Q: The target is a bacterial Eco29kI family restriction endonuclease: MTRIVGPQASGIYALYYKGDLVYIGKASKGTTKSKRTLRARLAEHATKIGGRQNIKMEDMSCRYLTLASEWWVFAAEFALITHYRPTWNESGFGSKVPGKGRPGTHRVSRWNELYPPR

The starting design is a 75-residue minibinder: QNPFSEAFVYRIMKKLLRRAKREYRRAKRRGDLKKSEEVRDFIKEMEKSMKGSKKDKKEMKELMKFMREVEKDAQ

Where do they meet?

A: Mostly along the target's helical stretch from Trp71 to Tyr84 and the strands beside it. The binder's first helix lies against target Trp72, Ala75, Phe78 and Ala79, and its second reaches Phe74. Its third runs from target Trp72 across the strands, where binder Glu69 and Asp73 form salt bridges with target Arg63. All structures and outcomes here are predictions, untested by experiment.

Q: What happens to the binder with valine in place of both Leu16 and Leu17, and histidine in place of Ser49?

A: The modelled interface is about as good as before, so the starting design remains the incumbent, the best so far. Val16 keeps target Phe78 but loses Ala75, while His49 settles against target Trp71. Position 17 has no lasting contact either way.

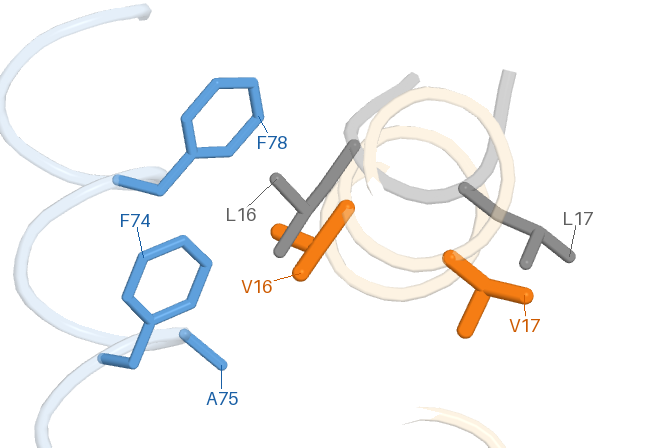
Valine in place of Leu16 and Leu17 near target Phe74, Ala75 and Phe78, with old side chains gray, new ones orange and target residues blue. Here and below, any dashes link polar atoms that lie close in one sampled model; the description keeps to bonds found in a majority of the models.

Q: And histidine in place of Ile12, isoleucine in place of Phe42 and aspartate in place of Leu63?

A: This is a far poorer predicted binder, with no reliable placement on the target. The original residues cover target Ala79, Phe74, Trp72 and Ala76. Putting a charge on that greasy surface is probably costly, though the aspartate is not tested alone.

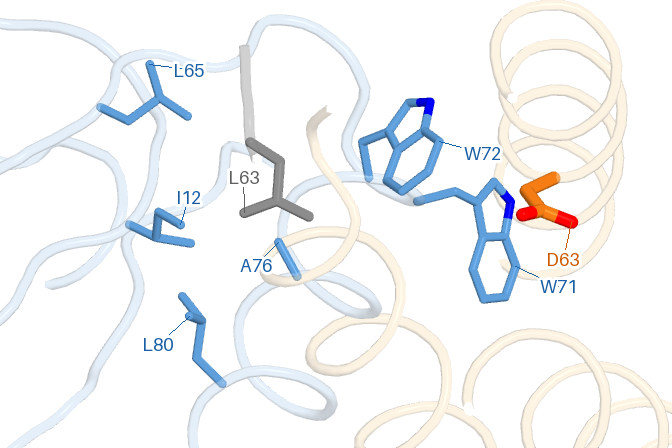
Aspartate in place of Leu63, overlaid on the earlier pose near target Trp72, Ala76 and Leu80.

Q: What about glutamine in place of both Glu59 and Glu71, with isoleucine in place of Val70?

A: The modelled interface improves greatly, and all three carry forward in the new incumbent. Gln59 still rests on target Leu67 and Trp72 but loses a hydrogen bond to the Ala68 backbone. Ile70 and Gln71 preserve the contacts with target Tyr84. Elsewhere, binder Phe4 gains target Ala79 and Leu80, and binder Phe8 also gains Ala79. Shedding two charges and enlarging a nonpolar side chain may suit this hydrophobic site, but the credit cannot be divided.

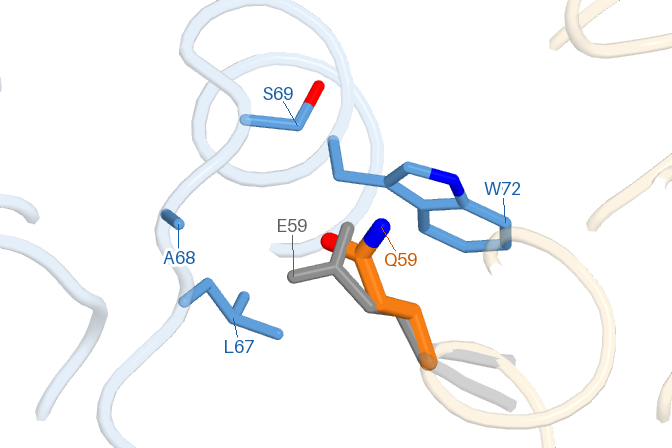
Glutamine in place of Glu59 beside target Leu67, Ala68 and Trp72.

Q: Phenylalanine in place of Met60, and valine in place of Ile70?

A: The modelled interaction gets much weaker. Phe60 still meets target Trp72, and Val70 keeps target Tyr84 and adds Leu21, so the local contacts explain little. Losses elsewhere may matter: binder Phe8 leaves target Ala79 and Thr82, and binder Ser49 loses its hydrogen bond to target Trp71.

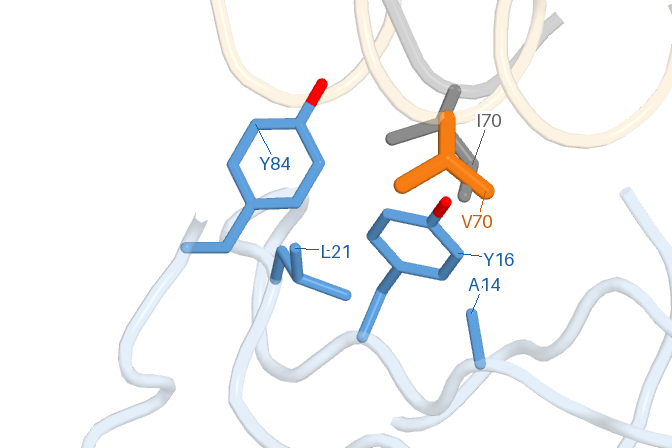
Valine in place of Ile70 near target Leu21 and Tyr84.

Q: How does histidine in place of Phe66 fare, with methionine in place of Ile70?

A: That design is expected to be a much weaker binder, and its position on the target is uncertain. In the incumbent, Phe66 nestles among target Ile12, Arg63, Tyr64, Leu65 and Leu80. A smaller, more polar ring probably fills that pocket poorly, and flexible methionine may sit less well on target Tyr84.

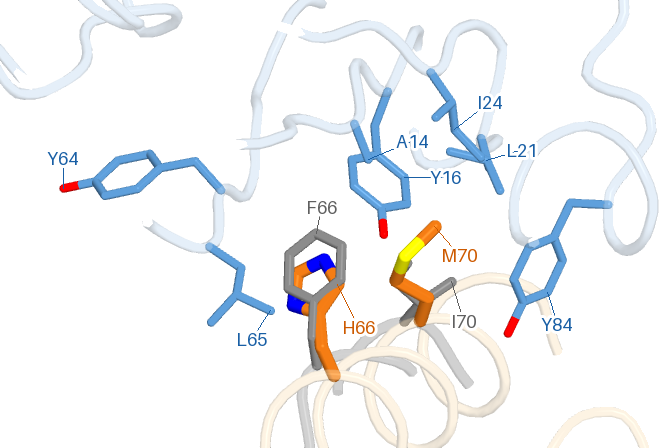
Histidine in place of Phe66 and methionine in place of Ile70, near target Tyr64, Leu65 and Tyr84.

Q: Suppose there is tyrosine in place of both Ile12 and Phe42, and isoleucine in place of Gln59?

A: The modelled interface deteriorates. Tyr12 keeps target Phe78, Ala79 and Thr82, but Tyr42 loses the phenylalanine's hold on target Trp71 and Phe74, and Ile59 gives up target Leu67. The added hydroxyl at 42 may be unwelcome against those rings.

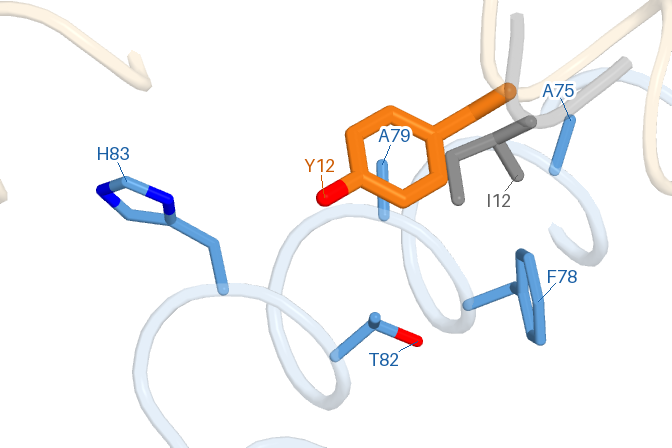
Tyrosine in place of binder Ile12 beside target Phe78, Ala79 and Thr82.

Q: Tryptophan in place of Phe42, and valine in place of Phe66?

A: It is a much poorer predicted binder, without a dependable bound arrangement. Both substitutes are hydrophobic, which points to shape: valine may underfill the pocket by target Leu65 and Leu80, while tryptophan may crowd target Trp71 and Phe74.

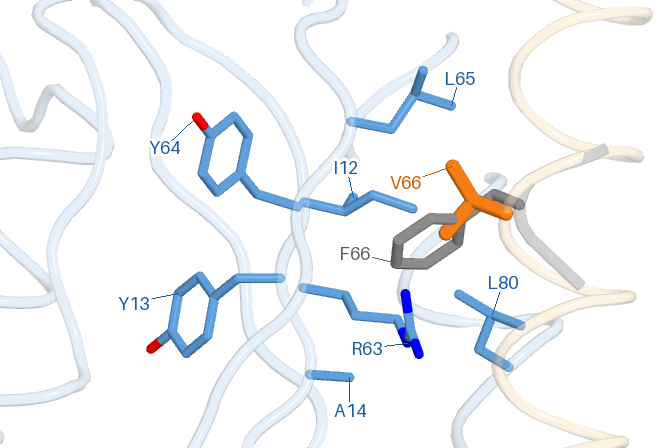
Valine in place of Phe66 among target Ile12, Leu65 and Leu80.

Q: What of phenylalanine in place of Met13, leucine in place of Asp56 and glutamate in place of Phe66?

A: The modelled interaction gets far weaker, and the new contacts cannot be trusted. Glutamate would bring charge into a largely nonpolar pocket, leucine cannot reproduce the side-chain hydrogen bond from Asp56 to target Trp72, and a rigid ring replaces the methionine on target Trp71. Any of these could contribute.

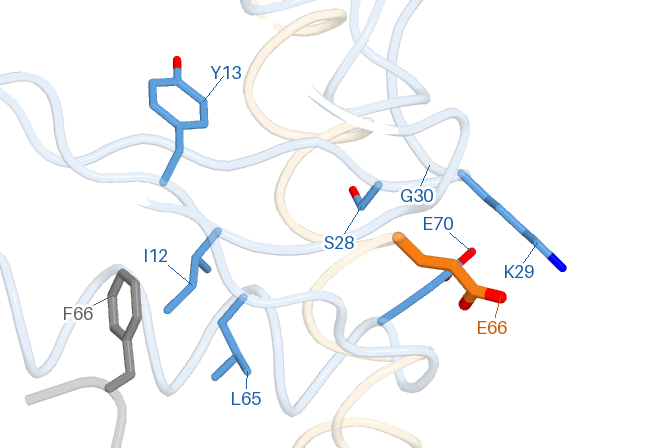
Glutamate in place of Phe66, overlaid on the earlier pose near target Ile12, Tyr13 and Leu65.

Q: And tyrosine in place of Lys35, with glutamine in place of Glu45?

A: This design is expected to be a weaker binder. Both positions are in the second helix, and their contacts don't explain it: before and after, 35 has no steady partner and 45 only grazes target Trp71. Farther away, binder Phe4 and Phe8 both lose target Ala79.

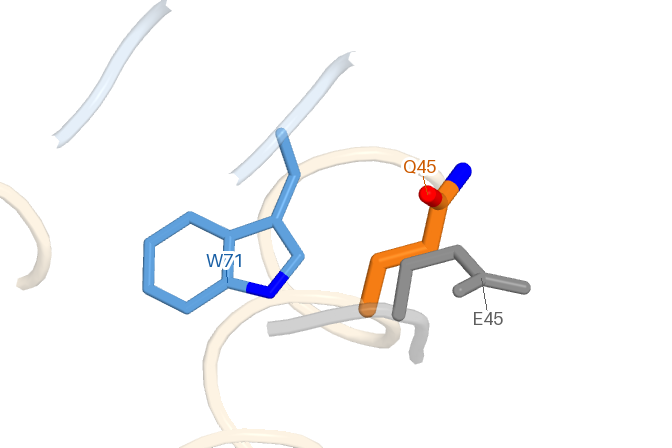
Glutamine in place of Glu45 near target Trp71.

Q: Tryptophan in place of Phe8, tyrosine in place of Leu63 and isoleucine in place of Phe66?

A: The modelled interface deteriorates sharply, leaving no credible pose. Phe8 lies on target Ala79, Thr82 and His83, and Leu63 on target Ala76 and Leu80. Larger rings may not fit there, and the pocket around position 66 again loses its phenylalanine.

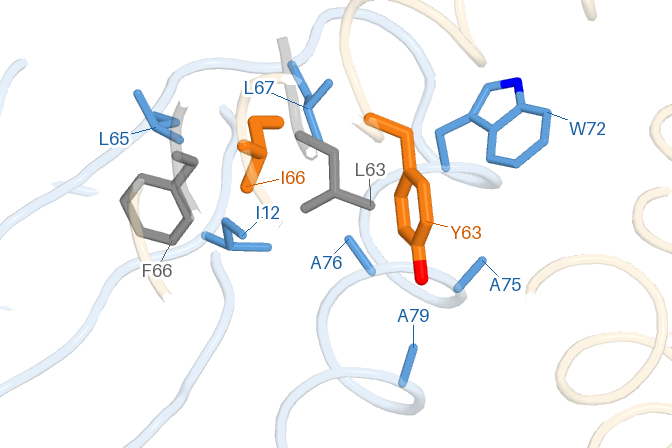
Isoleucine in place of Phe66 and tyrosine in place of Leu63, near target Leu65, Trp72 and Ala76.

Q: How about tyrosine in place of Asn2, serine in place of Val9 and isoleucine in place of Leu16?

A: That is a far poorer predicted binder, and it cannot be placed with confidence. In the incumbent, Asn2 makes a backbone hydrogen bond with target His83, Val9 brushes target Trp72 and Ala79, and Leu16 covers target Ala75 and Phe78. Which change matters most is unclear.

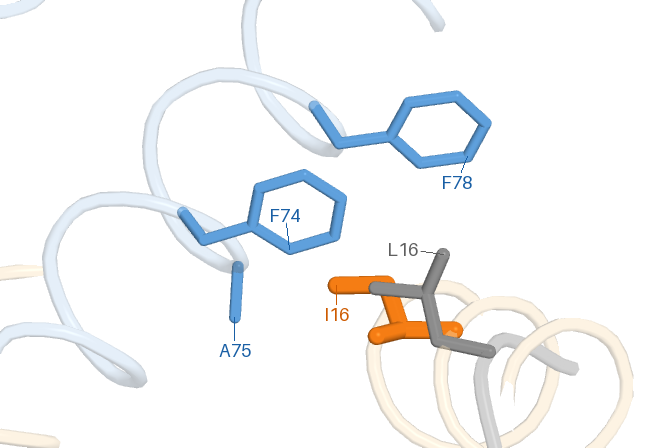
Isoleucine in place of Leu16, overlaid on the earlier pose near target Phe74, Ala75 and Phe78.

Q: What if isoleucine in place of Leu16 comes with glutamine in place of Phe4?

A: The modelled interaction gets weaker. Gln4, in the opening loop, abandons target Ala79, Leu80 and His83. Ile16 keeps target Phe78 but loses Ala75, as valine does. Since the design with Val16 holds level, the missing ring at 4 looks the likelier cause.

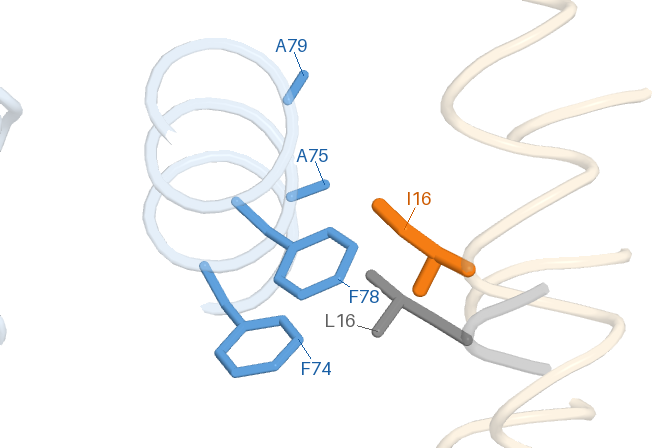
Isoleucine in place of Leu16 beside target Ala75 and Phe78.

Q: Tryptophan in place of Leu16, methionine in place of Asp56 and valine in place of Ile70?

A: The design is expected to be a much weaker binder, with no trustworthy pose. Tryptophan may be too bulky against target Ala75 and Phe78, and methionine gives up aspartate's hydrogen bond to target Trp72. Both designs that restore Val70 fare badly, though neither isolates it.

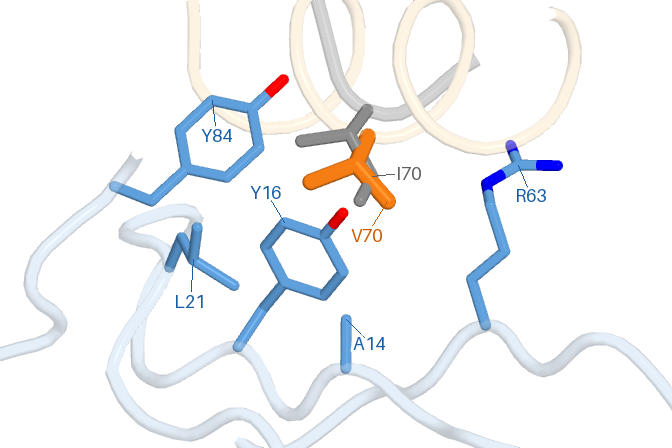
Valine in place of Ile70 near target Ala14, Leu21 and Tyr84.

Q: And tyrosine in place of Leu16, with isoleucine in place of Met60?

A: The modelled interface deteriorates greatly. The tyrosine trades target Ala75 for Phe74 while keeping Phe78, and Ile60 stays on target Trp72. Binder Phe8 loses target Ala79 and Thr82, and binder Phe42 loses target Trp71, suggesting that the new shapes disturb how the helices sit.

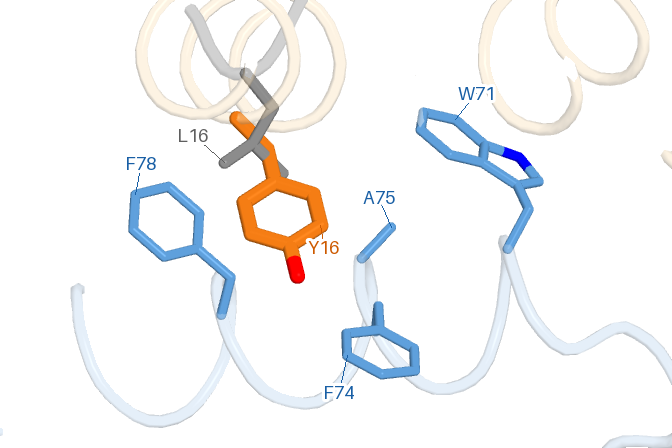
Tyrosine in place of Leu16 beside target Phe74, Ala75 and Phe78.

Q: Histidine in place of Met13, tyrosine in place of Phe42 and aspartate in place of Ser49?

A: The modelled interaction gets much weaker. His13 keeps target Trp71, but Tyr42 moves from target Trp71 and Phe74 to Gly30 and Glu70. Position 49 switches its hydrogen bond from target Trp71 to Ser69, and binder Leu16 loses target Ala75 and Phe78. These more polar residues seem to draw the binder off the aromatic patch.

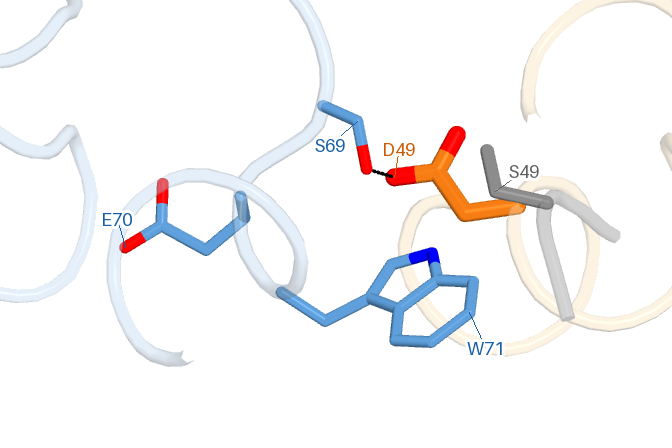
Aspartate in place of Ser49 near target Ser69, Glu70 and Trp71, with the old binder overlaid on the new pose.

Q: What about tyrosine in place of Lys35, with glycine in place of Ser49?

A: This is a better predicted binder and becomes the incumbent. Tyr35 only skims target Gly99, and Gly49 gives up serine's hydrogen bond and most of its contact with target Trp71. The gains lie elsewhere: binder Val9, Tyr10 and Met13 pick up target Trp72, Trp71 and Phe74 respectively, although other contacts go, including binder Asp56's hydrogen bond to target Trp72. Removing the side chain may let the helices settle differently around Trp71. Tyr35 also appears in an earlier, poorer design, which points toward glycine without proving it.

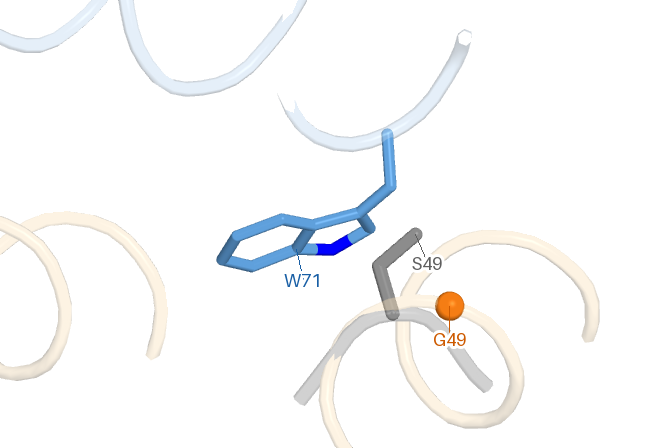
Glycine in place of Ser49 near target Trp71, with the old binder overlaid on the new pose.

Q: Which design is best overall?

A: That incumbent, which is expected to be a much stronger binder than the start: QNPFSEAFVYRIMKKLLRRAKREYRRAKRRGDLKYSEEVRDFIKEMEKGMKGSKKDKKQMKELMKFMREIQKDAQ

It carries Tyr35, Gly49, Gln59, Ile70 and Gln71.

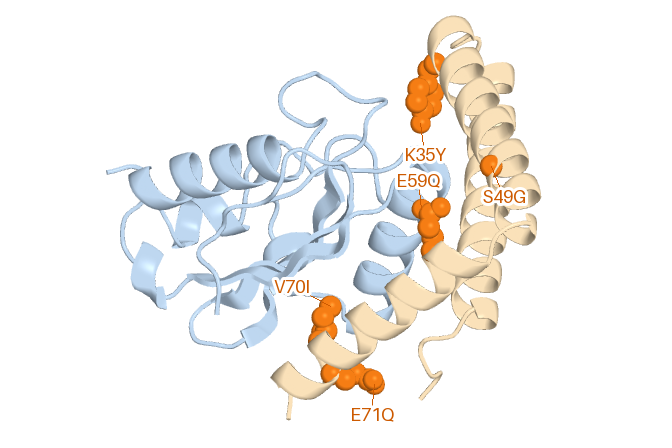
The final complex, with the target pale blue, the binder pale orange and side chains that differ from the start as orange spheres.

Q: So what does this target want from a binder?

A: The predictions favor a broad, closely fitted hydrophobic face. On the binder's third helix, that means Phe66 in the pocket by target Ile12, Leu65 and Leu80, Met60 and Leu63 on target Trp72, and Ile70 on target Tyr84. Binder Phe4 and Phe8 supply rings for target Ala79 and His83, while binder Ile12, Met13, Leu16 and Phe42 cover the patch formed by target Trp71, Phe74 and Phe78.

They also favor keeping the binder's acidic Glu69 and Asp73 beside target Arg63, with neutral glutamines at binder positions 59 and 71 and a tiny residue at 49. They disfavor replacing Phe66, making the hydrophobic face more polar, or putting larger rings at 16, 42, 60 or 63. Every design changes several residues, so each preference remains an inference from combinations.